# Editing a minibinder against an alcohol dehydrogenase-like domain

The target was an alcohol dehydrogenase-like C-terminal domain-containing protein from Pentapetalae.

Target sequence: MPGLTAYVGFFEICPPKTGEHAHVFVSAASGAVGQLVGQFAKFMGCHVVGSVGSREKVELLKNRLGFDGAFNYKEEPDLNAALKRFFPEGIDIYFENVGGKLLDAVLQNMRVNGRIAVSGLLSQYNLEQPDGIQNLMYLVFIRRIRMQGFVVFDYCSIYPKFLGMVLPYL

Starting minibinder: SPENFSPEELKKRVRILLAMFNSHGYKIQPKYAKVMQKILDDDDFNFDDYDDEEYRSVRLMLVFIV

Predicted structure:
């Protein structure tokens, strides 16, 4: 399941453009899906930064998994400032696994034509008060941001293809 | 996830990963592609012989891709 979710999210929902050195941000980046998305992006030569919930996981991403940057969101008093520090030129692709306050900070830091993939797990979180949402439509409009949610089971057209790729090797 | 795949299982998973990238027309950065090719070419390949970042990244991909 994590493999198919990461495959769909990265290759079907928000792929980098051919030849693009995309600036990719992944929330919950030490989870199974997040790690795979990060590796797909790294394999393609993207600049990859992840957020996690502990210092140990920050070290995992940076020192073991080759992320270009990582931060513990719990230790950042200002998520917008943190994202500006790791993405001084802005974010091209955001893989959203968590929801909440982080999305507002990401929107503030997205480049023109930015893309956001929203995992189907978002429905399991209680969203925090969205004080920044009143700027959401303006930022989406002025920066031509694409935001797309997905549930992996809706991709039935690629499931036979994905299964065909893995079955001969099982 | 099993950590100790046989060389034959590793080759199968490498072929799946290559098919994913090739079906979308994406090129893999050379340092990862070289690791994947080494796995395909070596019937005695063992990740435990390596500690460089590219080997850890390929190992993680092959563990979770299926």
């Amino acid at each position: 399941m994590p493999g198919l979710t990461a495959y769909v999210g990265f290759f079907e929902i928000c792929p980098p453009k051919t030849g693009e050195h995309a600036h990719v941000f992944v929330s919950a980046a030490s989870g199974a899906v997040g790690q795979l998305v990060g590796q797909f992006a790294k394999f393609m030569g993207c600049h990859v930064v992840g957020s996690v919930g502990s210092r140990e996981k920050v070290e995992l991403l940076k020192n073991r998994l080759g992320f270009d940057g990582a931060f513990n969101y719990k230790e950042e008093p200002d998520l917008n400032a943190a994202l500006k520090r790791f993405f001084p030129e802005g974010i091209d692709i955001y893989f959203e696994n968590v929801g909440g306050k982080l999305l507002d900070a990401v929107l503030q830091n997205m480049r023109v034509n930015g893309r956001i993939a929203v995992s189907g797990l978002l429905s399991q979180y209680n969203l925090e008060q969205p004080d920044g949402i009143q700027n959401l439509m303006y930022l989406v409009f002025i920066r031509r941001i694409r935001m797309q949610g997905f549930v992996v089971f809706d991709y039935c057209s690629i499931y036979p293809k994905f299964l065909g790729m893995v079955l001969p090797y099982l | 996830s099993p950590e100790n795949f046989s060389p034959e299982e590793l080759k199968k998973r490498v072929r799946i990963l290559l098919a994913m990238f090739n079906s979308h027309g994406y090129k893999i950065q050379p340092k990862y592609a070289k690791v994947m090719q080494k796995i395909l070419d070596d019937d005695d390949f063992n990740f435990d012989d390596y500690d460089d970042e590219e080997y850890r990244s390929v190992r993680l991909m092959l563990v979770f891709i299926v």

All structures and outcomes here came from computation, and none was measured in an experiment.

## 1. L17Q+M20Y

L17Q+M20Y was predicted to be severely damaging relative to the starting design, which remained the reference. In the binder's first helix, M20 had rested against target Y7, F162 and M165, while L17 grazed target F40 and F43. The candidate could not be placed reliably on the target. A rigid tyrosine may fit poorly where flexible methionine sat, and glutamine is a polar neighbor for phenylalanines, so either edit could have been responsible.

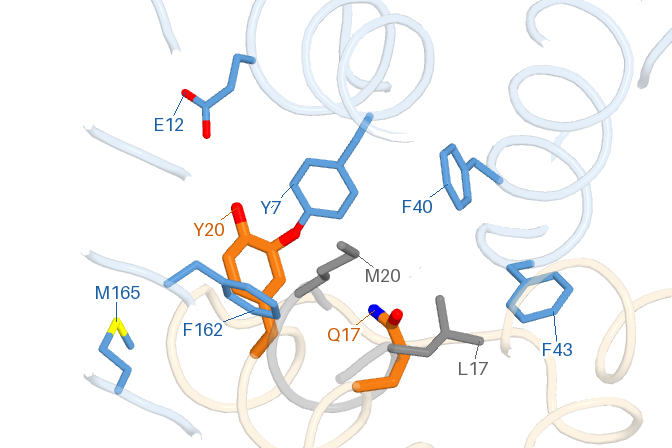
M20Y and L17Q near target Y7, F40, F43, F162 and M165, with old side chains in gray, new ones in orange and target residues in blue. In every panel, a dashed line is a polar contact in that particular model; a bond that most other predictions lack is treated as absent in the text.

## 2. M36Y+E53L

This pair, M36Y+E53L, was computed to be strongly unfavorable. Binder E53, in the third helix, had formed a salt bridge with target K42 and touched target G66. M36, in the second helix, had only brushed target F43. Leucine cannot pair with a lysine's charge, and tyrosine needs room for its ring, but with no dependable pose the cause stayed open.

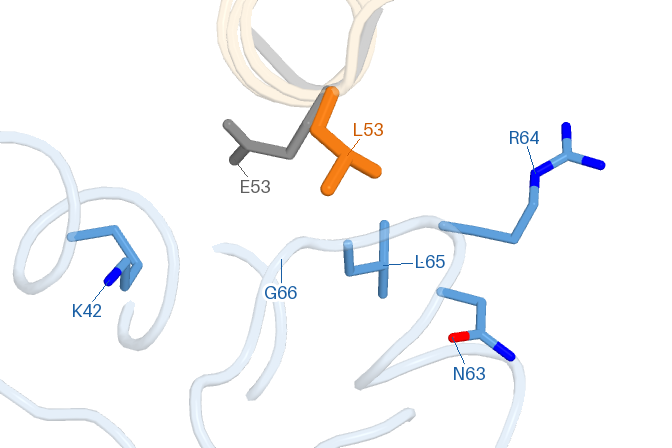
E53L beside target K42, R64, L65 and G66.

## 3. R15Y+D51Y

R15Y+D51Y was predicted to be tolerated, with no gain that would replace the reference. In the first helix, R15 had lain against target Y169, whereas the new tyrosine met target V166, apparently trading one contact for another. Binder loop position 51 had no lasting contact as either aspartate or tyrosine.

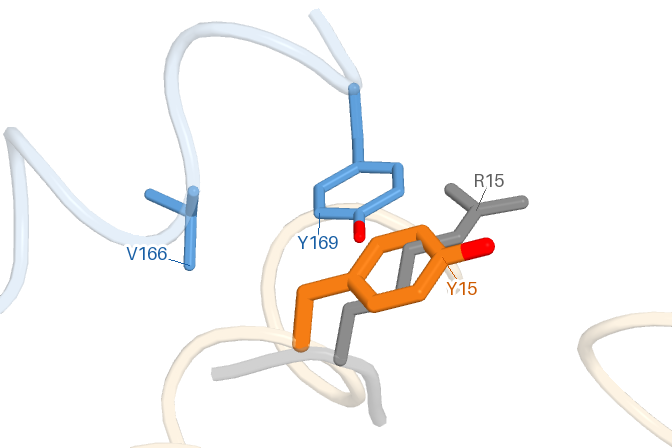
R15Y with target V166 and Y169.

## 4. K12R+F21L

The candidate carrying K12R+F21L was computed to be unfavorable. Binder F21, in the first helix, had sat among target F11, F40, F43 and M44. Leucine reached the same residues, but a smaller, nonaromatic side chain probably filled this ring-lined site less well. Binder I28 also lost touch with target F43, and position 12 switched from target Y169 to L170, so the leucine could not be singled out.

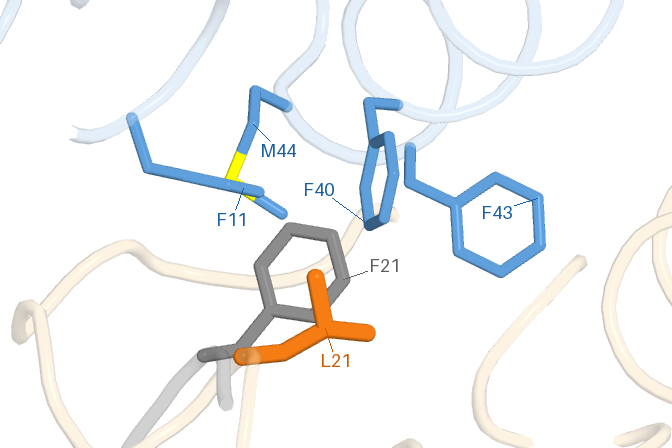
F21L among target F11, F40, F43 and M44.

## 5. E53Q+R56K

E53Q+R56K, both in the third helix, came out as neutral in the prediction and was not kept. Glutamine gave up the salt bridge to target K42 and lay against target L65 and G66. Lysine lost the hydrogen bonds from R56 to the backbone of target N63 and R64, while staying near the like charge of that arginine. Binder A19 also shifted from target M165 to V166. The lost polar contacts seemed dispensable, suggesting that the missing salt bridge alone did not explain candidate 2.

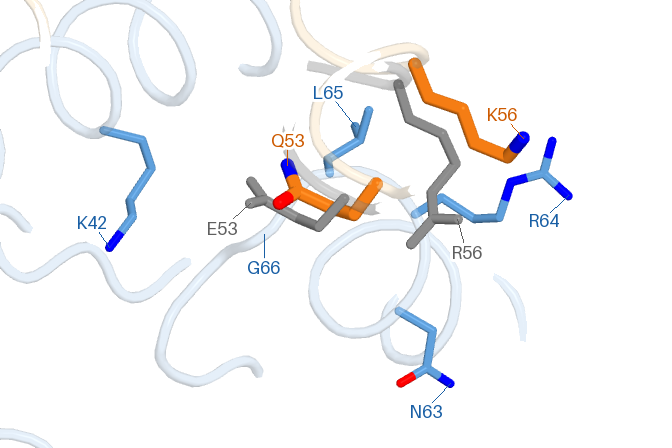
E53Q and R56K near target K42, N63, R64, L65 and G66.

## 6. K12W+M36W

Introducing two tryptophans, K12W+M36W, was predicted to be damaging. Binder W12 kept the lysine's contact with target Y169 and added L170. W36 pressed against target F43, which methionine had only skimmed, and binder M61 gained target L36. These added contacts did not explain the decline, although the bulky rings may have been awkward to accommodate.

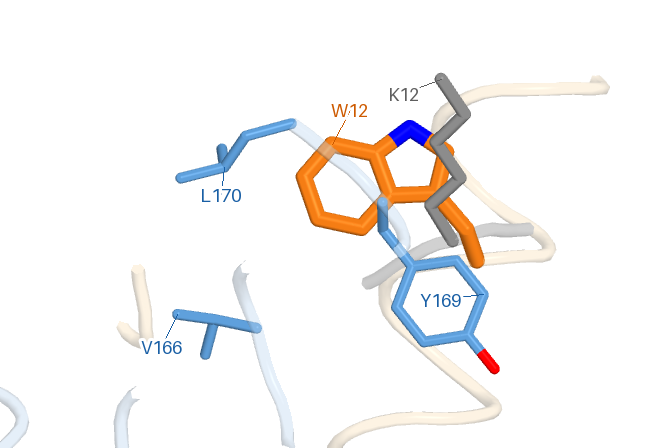
K12W beside target V166, Y169 and L170.

## 7. Y32R+S57H

Y32R+S57H was computed to be highly unfavorable. Binder Y32, in the second helix, had lain against target K42 and F43 and hydrogen-bonded to the lysine. S57, in the third helix, had hydrogen-bonded to target Q39. No trustworthy pose emerged for the candidate. Arginine could have been repelled by target K42, and histidine may have been too large for the serine's place.

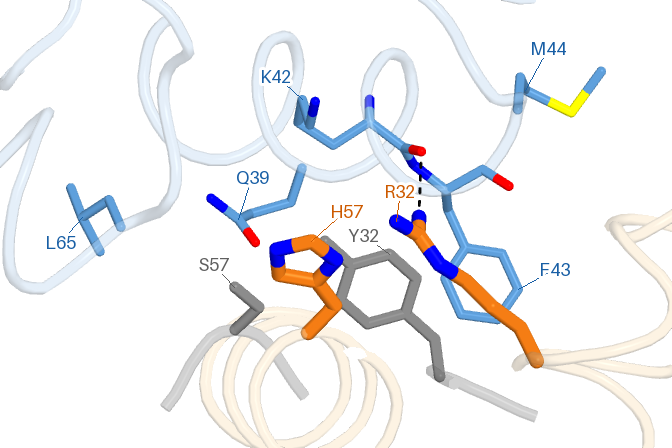
Y32R and S57H around target Q39, K42 and F43.

## 8. F21M+V58A

The prediction for F21M+V58A was unfavorable, and the candidate's placement was uncertain. Both edits trimmed binder side chains that had touched target F43, with V58 reaching it from the third helix. As in candidate 4, a decline accompanied the loss of the F21 ring. That hinted at a preference for an aromatic residue there, though a second edit was present each time.

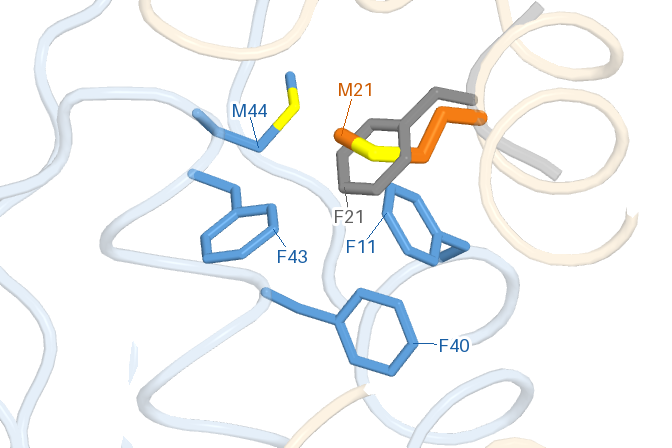
F21M with target F11, F40, F43 and M44.

## 9. K27W+Y32D

K27W+Y32D was predicted to be very damaging, leaving no reliable pose. K27, in the loop after the binder's first helix, had made only glancing contact with target F43 and M44. Aspartate at binder position 32 might have complemented target K42, but it offered little surface to cover F43. With both charges now tried there, loss of the tyrosine ring was a plausible shared cause, though the tryptophan may have contributed.

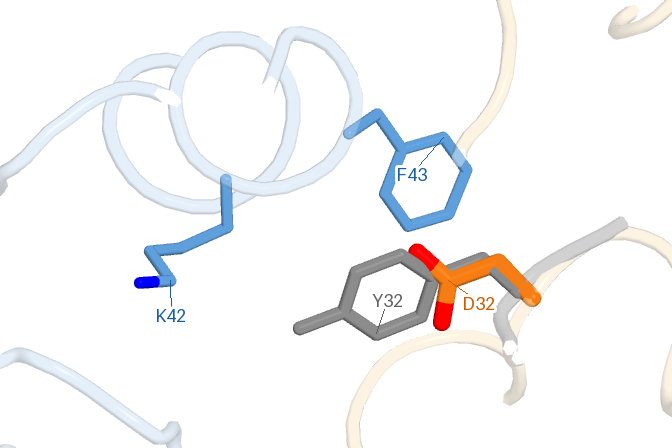
Y32D next to target K42 and F43.

## 10. K27F+V66L

With K27F+V66L, the computed result was essentially unchanged. Binder F27 skimmed target F43 and M44 just as lysine had. L66, at the binder's C-terminus, brushed target V166, where valine had made no steady contact, and binder A19 lost target M165. The added hydrophobic surface probably lay too far out to be usefully buried.

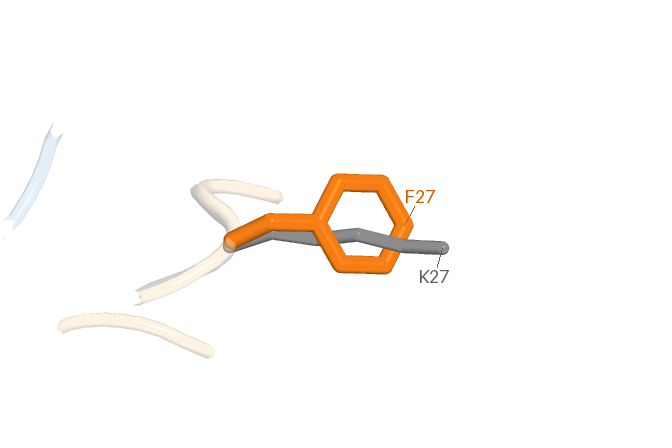
K27F, with no target residue close enough to be drawn.

## 11. D51K+V58E

D51K+V58E was predicted to be tolerated, and the reference stayed. Binder position 51 remained clear of the target, while E58 left the valine's contact with target F43 and grazed R64. The pose shifted: binder E3 formed a salt bridge with target R64, and binder L17 and L60 met target F40 and F43, respectively. Hydrogen bonds from binder Y26 and R56 to the backbone of target P16 and N63 disappeared. Gains and losses may have balanced.

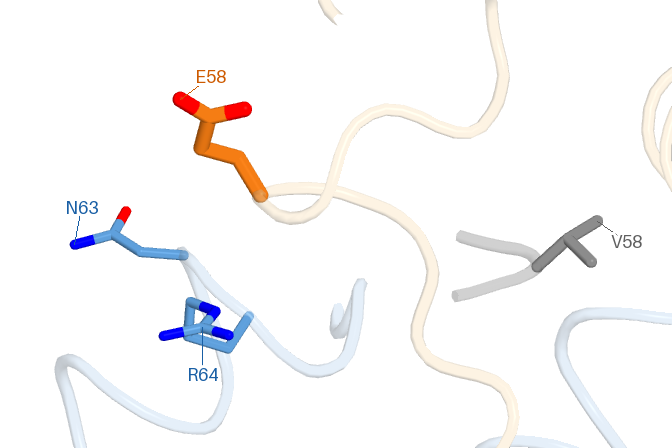
V58E near target N63 and R64, with the old binder laid onto the new pose.

## 12. H24N+L60V

H24N+L60V was computed to be favorable and became the reference. In the binder's first helix, asparagine preserved the histidine's hydrogen bond to target Y7 and its contact with F11, but no longer stacked up against Y7. In the third helix, valine kept target L65 while giving up the leucine's contacts with Q35 and Q39. Binder E53 also gained target L65. Smaller side chains may have let the helices settle more comfortably, though neither edit was tried alone.

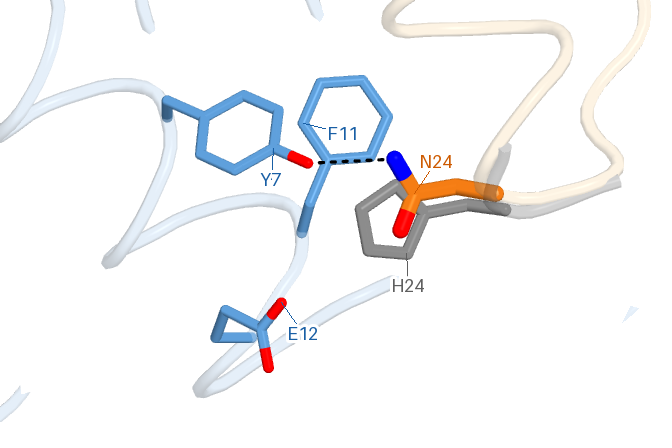
H24N with target Y7, F11 and E12.

## 13. S57G+M61V

Made on the new reference, S57G+M61V was predicted to be advantageous and was carried forward too. Glycine lost the serine's hydrogen bond to target Q39 and only grazed Q39 and F43. Binder V61 retained the methionine's contacts with those residues and exchanged target F40 for L36. Binder L17 and M36 now rested on target F43, although I28 left it and both Y32 and E53 lost their polar links to target K42.

Glycine and valine are usually poorer helix formers than methionine, so the benefit more likely came from fit. Less bulk on the third helix may have allowed closer seating, consistent with the decline in the candidate carrying S57H.

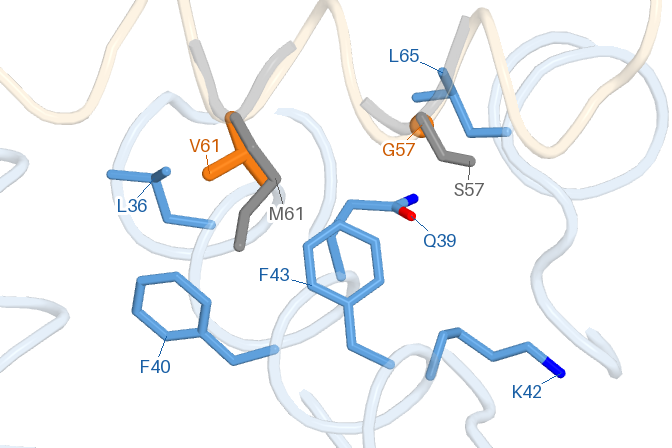
M61V and S57G near target L36, Q39, F40 and F43.

## 14. K12Q+S23E

K12Q+S23E made no appreciable difference in the prediction and was set aside. Binder Q12 lay against target Y169 as lysine had, so that contact did not seem to need a positive charge. Further along the first helix, E23 brushed target K161 as well as M165, which serine had already skimmed, but formed no salt bridge.

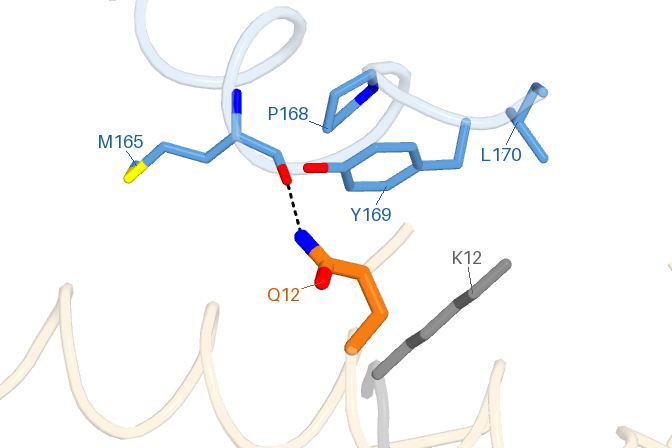
K12Q near target M165, P168, Y169 and L170.

## 15. I39V+R56K

The edits I39V+R56K were predicted to be tolerated, without displacing the reference. Binder position 39, in the second helix, had no steady target contact before or after. K56 again dropped the hydrogen bonds to the backbone of target N63 and R64, reinforcing the impression that they mattered little. Elsewhere, binder K12 gained target L170 and binder I65 lost target F40.

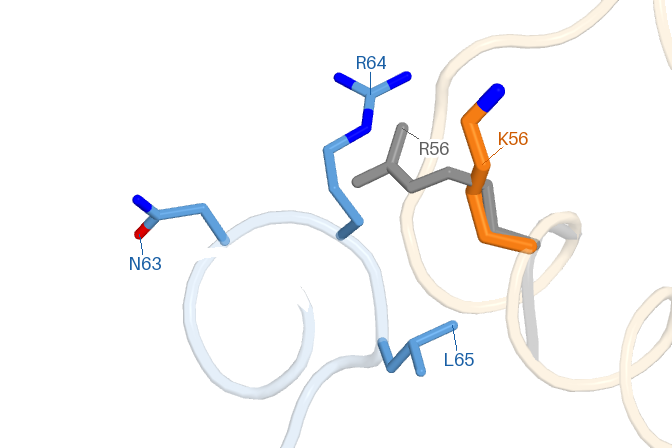
R56K beside target N63, R64 and L65.

## 16. Q29R+V61D

Q29R+V61D was computed to be sharply unfavorable. In the binder loop, R29 preserved the glutamine's backbone-to-backbone hydrogen bond with target F43 and its contacts with F43, M44 and G45. Binder D61 touched target L36, Q39 and F43, as valine had, plus F40. The aspartate was the likelier culprit, since a charge pays heavily for leaving water to sit among mostly nonpolar neighbors. Methionine and valine had both avoided that cost.

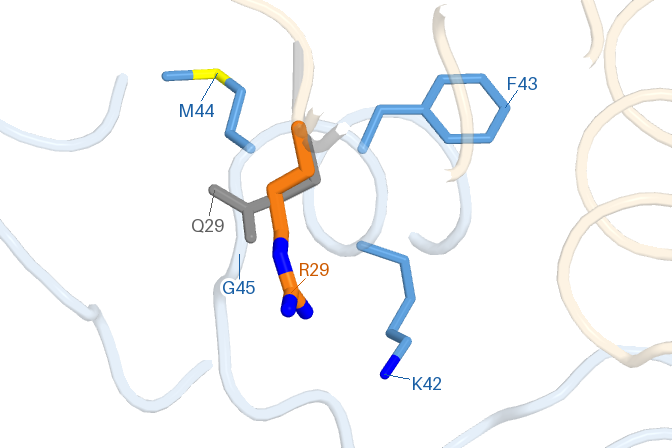
Q29R alongside target K42, F43, M44 and G45.

## 17. K12N+I65N

K12N+I65N was predicted to be damaging and was not kept. Binder N12 still touched target Y169, but N65, in the third helix, lost the isoleucine's contact with target F40 and merely grazed G3. Binder M20 also lost target F11, while gains included a salt bridge from binder D51 to target R64. A polar amide may suit the surroundings of target F40 poorly, and asparagine could have weakened either helix.

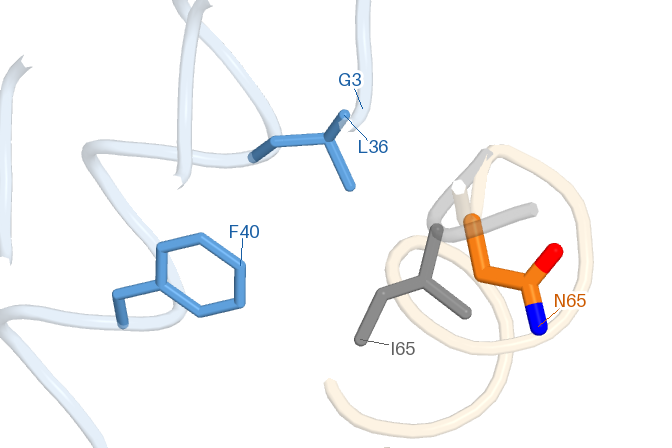
I65N near target G3, L36 and F40.

## The resulting design

The best design was candidate 13, which carried H24N+S57G+L60V+M61V. It was computed to be far more favorable than the start, with a confidently predicted interface.

Final sequence: SPENFSPEELKKRVRILLAMFNSNGYKIQPKYAKVMQKILDDDDFNFDDYDDEEYRGVRVVLVFIV

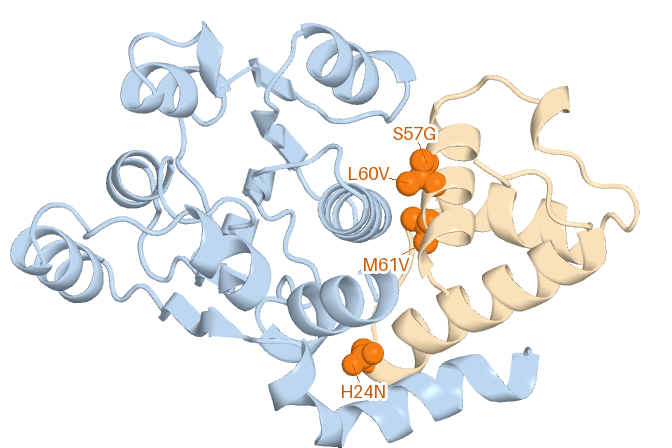
The final complex, with the target in pale blue, the binder in pale orange and side chains that differ from the start as orange spheres.

## What this target wants from a binder

The predictions favored hydrophobic coverage of target F11, F40, F43 and M44, with binder F21 at the center and L17, Y26, Y32 and M36 around it. Binder I16 and M20 extended the interface toward target F162, M165, V166 and Y169, while F64 and I65 covered target A32, L36 and F40. Since edits came in pairs, the preferences at single positions were inferences.

The favored pattern was aromatic rings at binder positions 21 and 32, nonpolar side chains at 17, 20 and 65, very little bulk at 57, and compact hydrophobic residues at 60 and 61. The final design also kept hydrogen bonds from binder N24 to target Y7 and between the backbones of binder Q29 and target F43. Polar links to target K42, N63 and R64 appeared expendable.

The predictions argued against charge at binder positions 32 and 61, polar amides at 17 and 65, and large rings at 20, 36 and 57. Extra hydrophobic bulk at the rim brought no computed gain, whereas both improvements came from smaller side chains at the interface.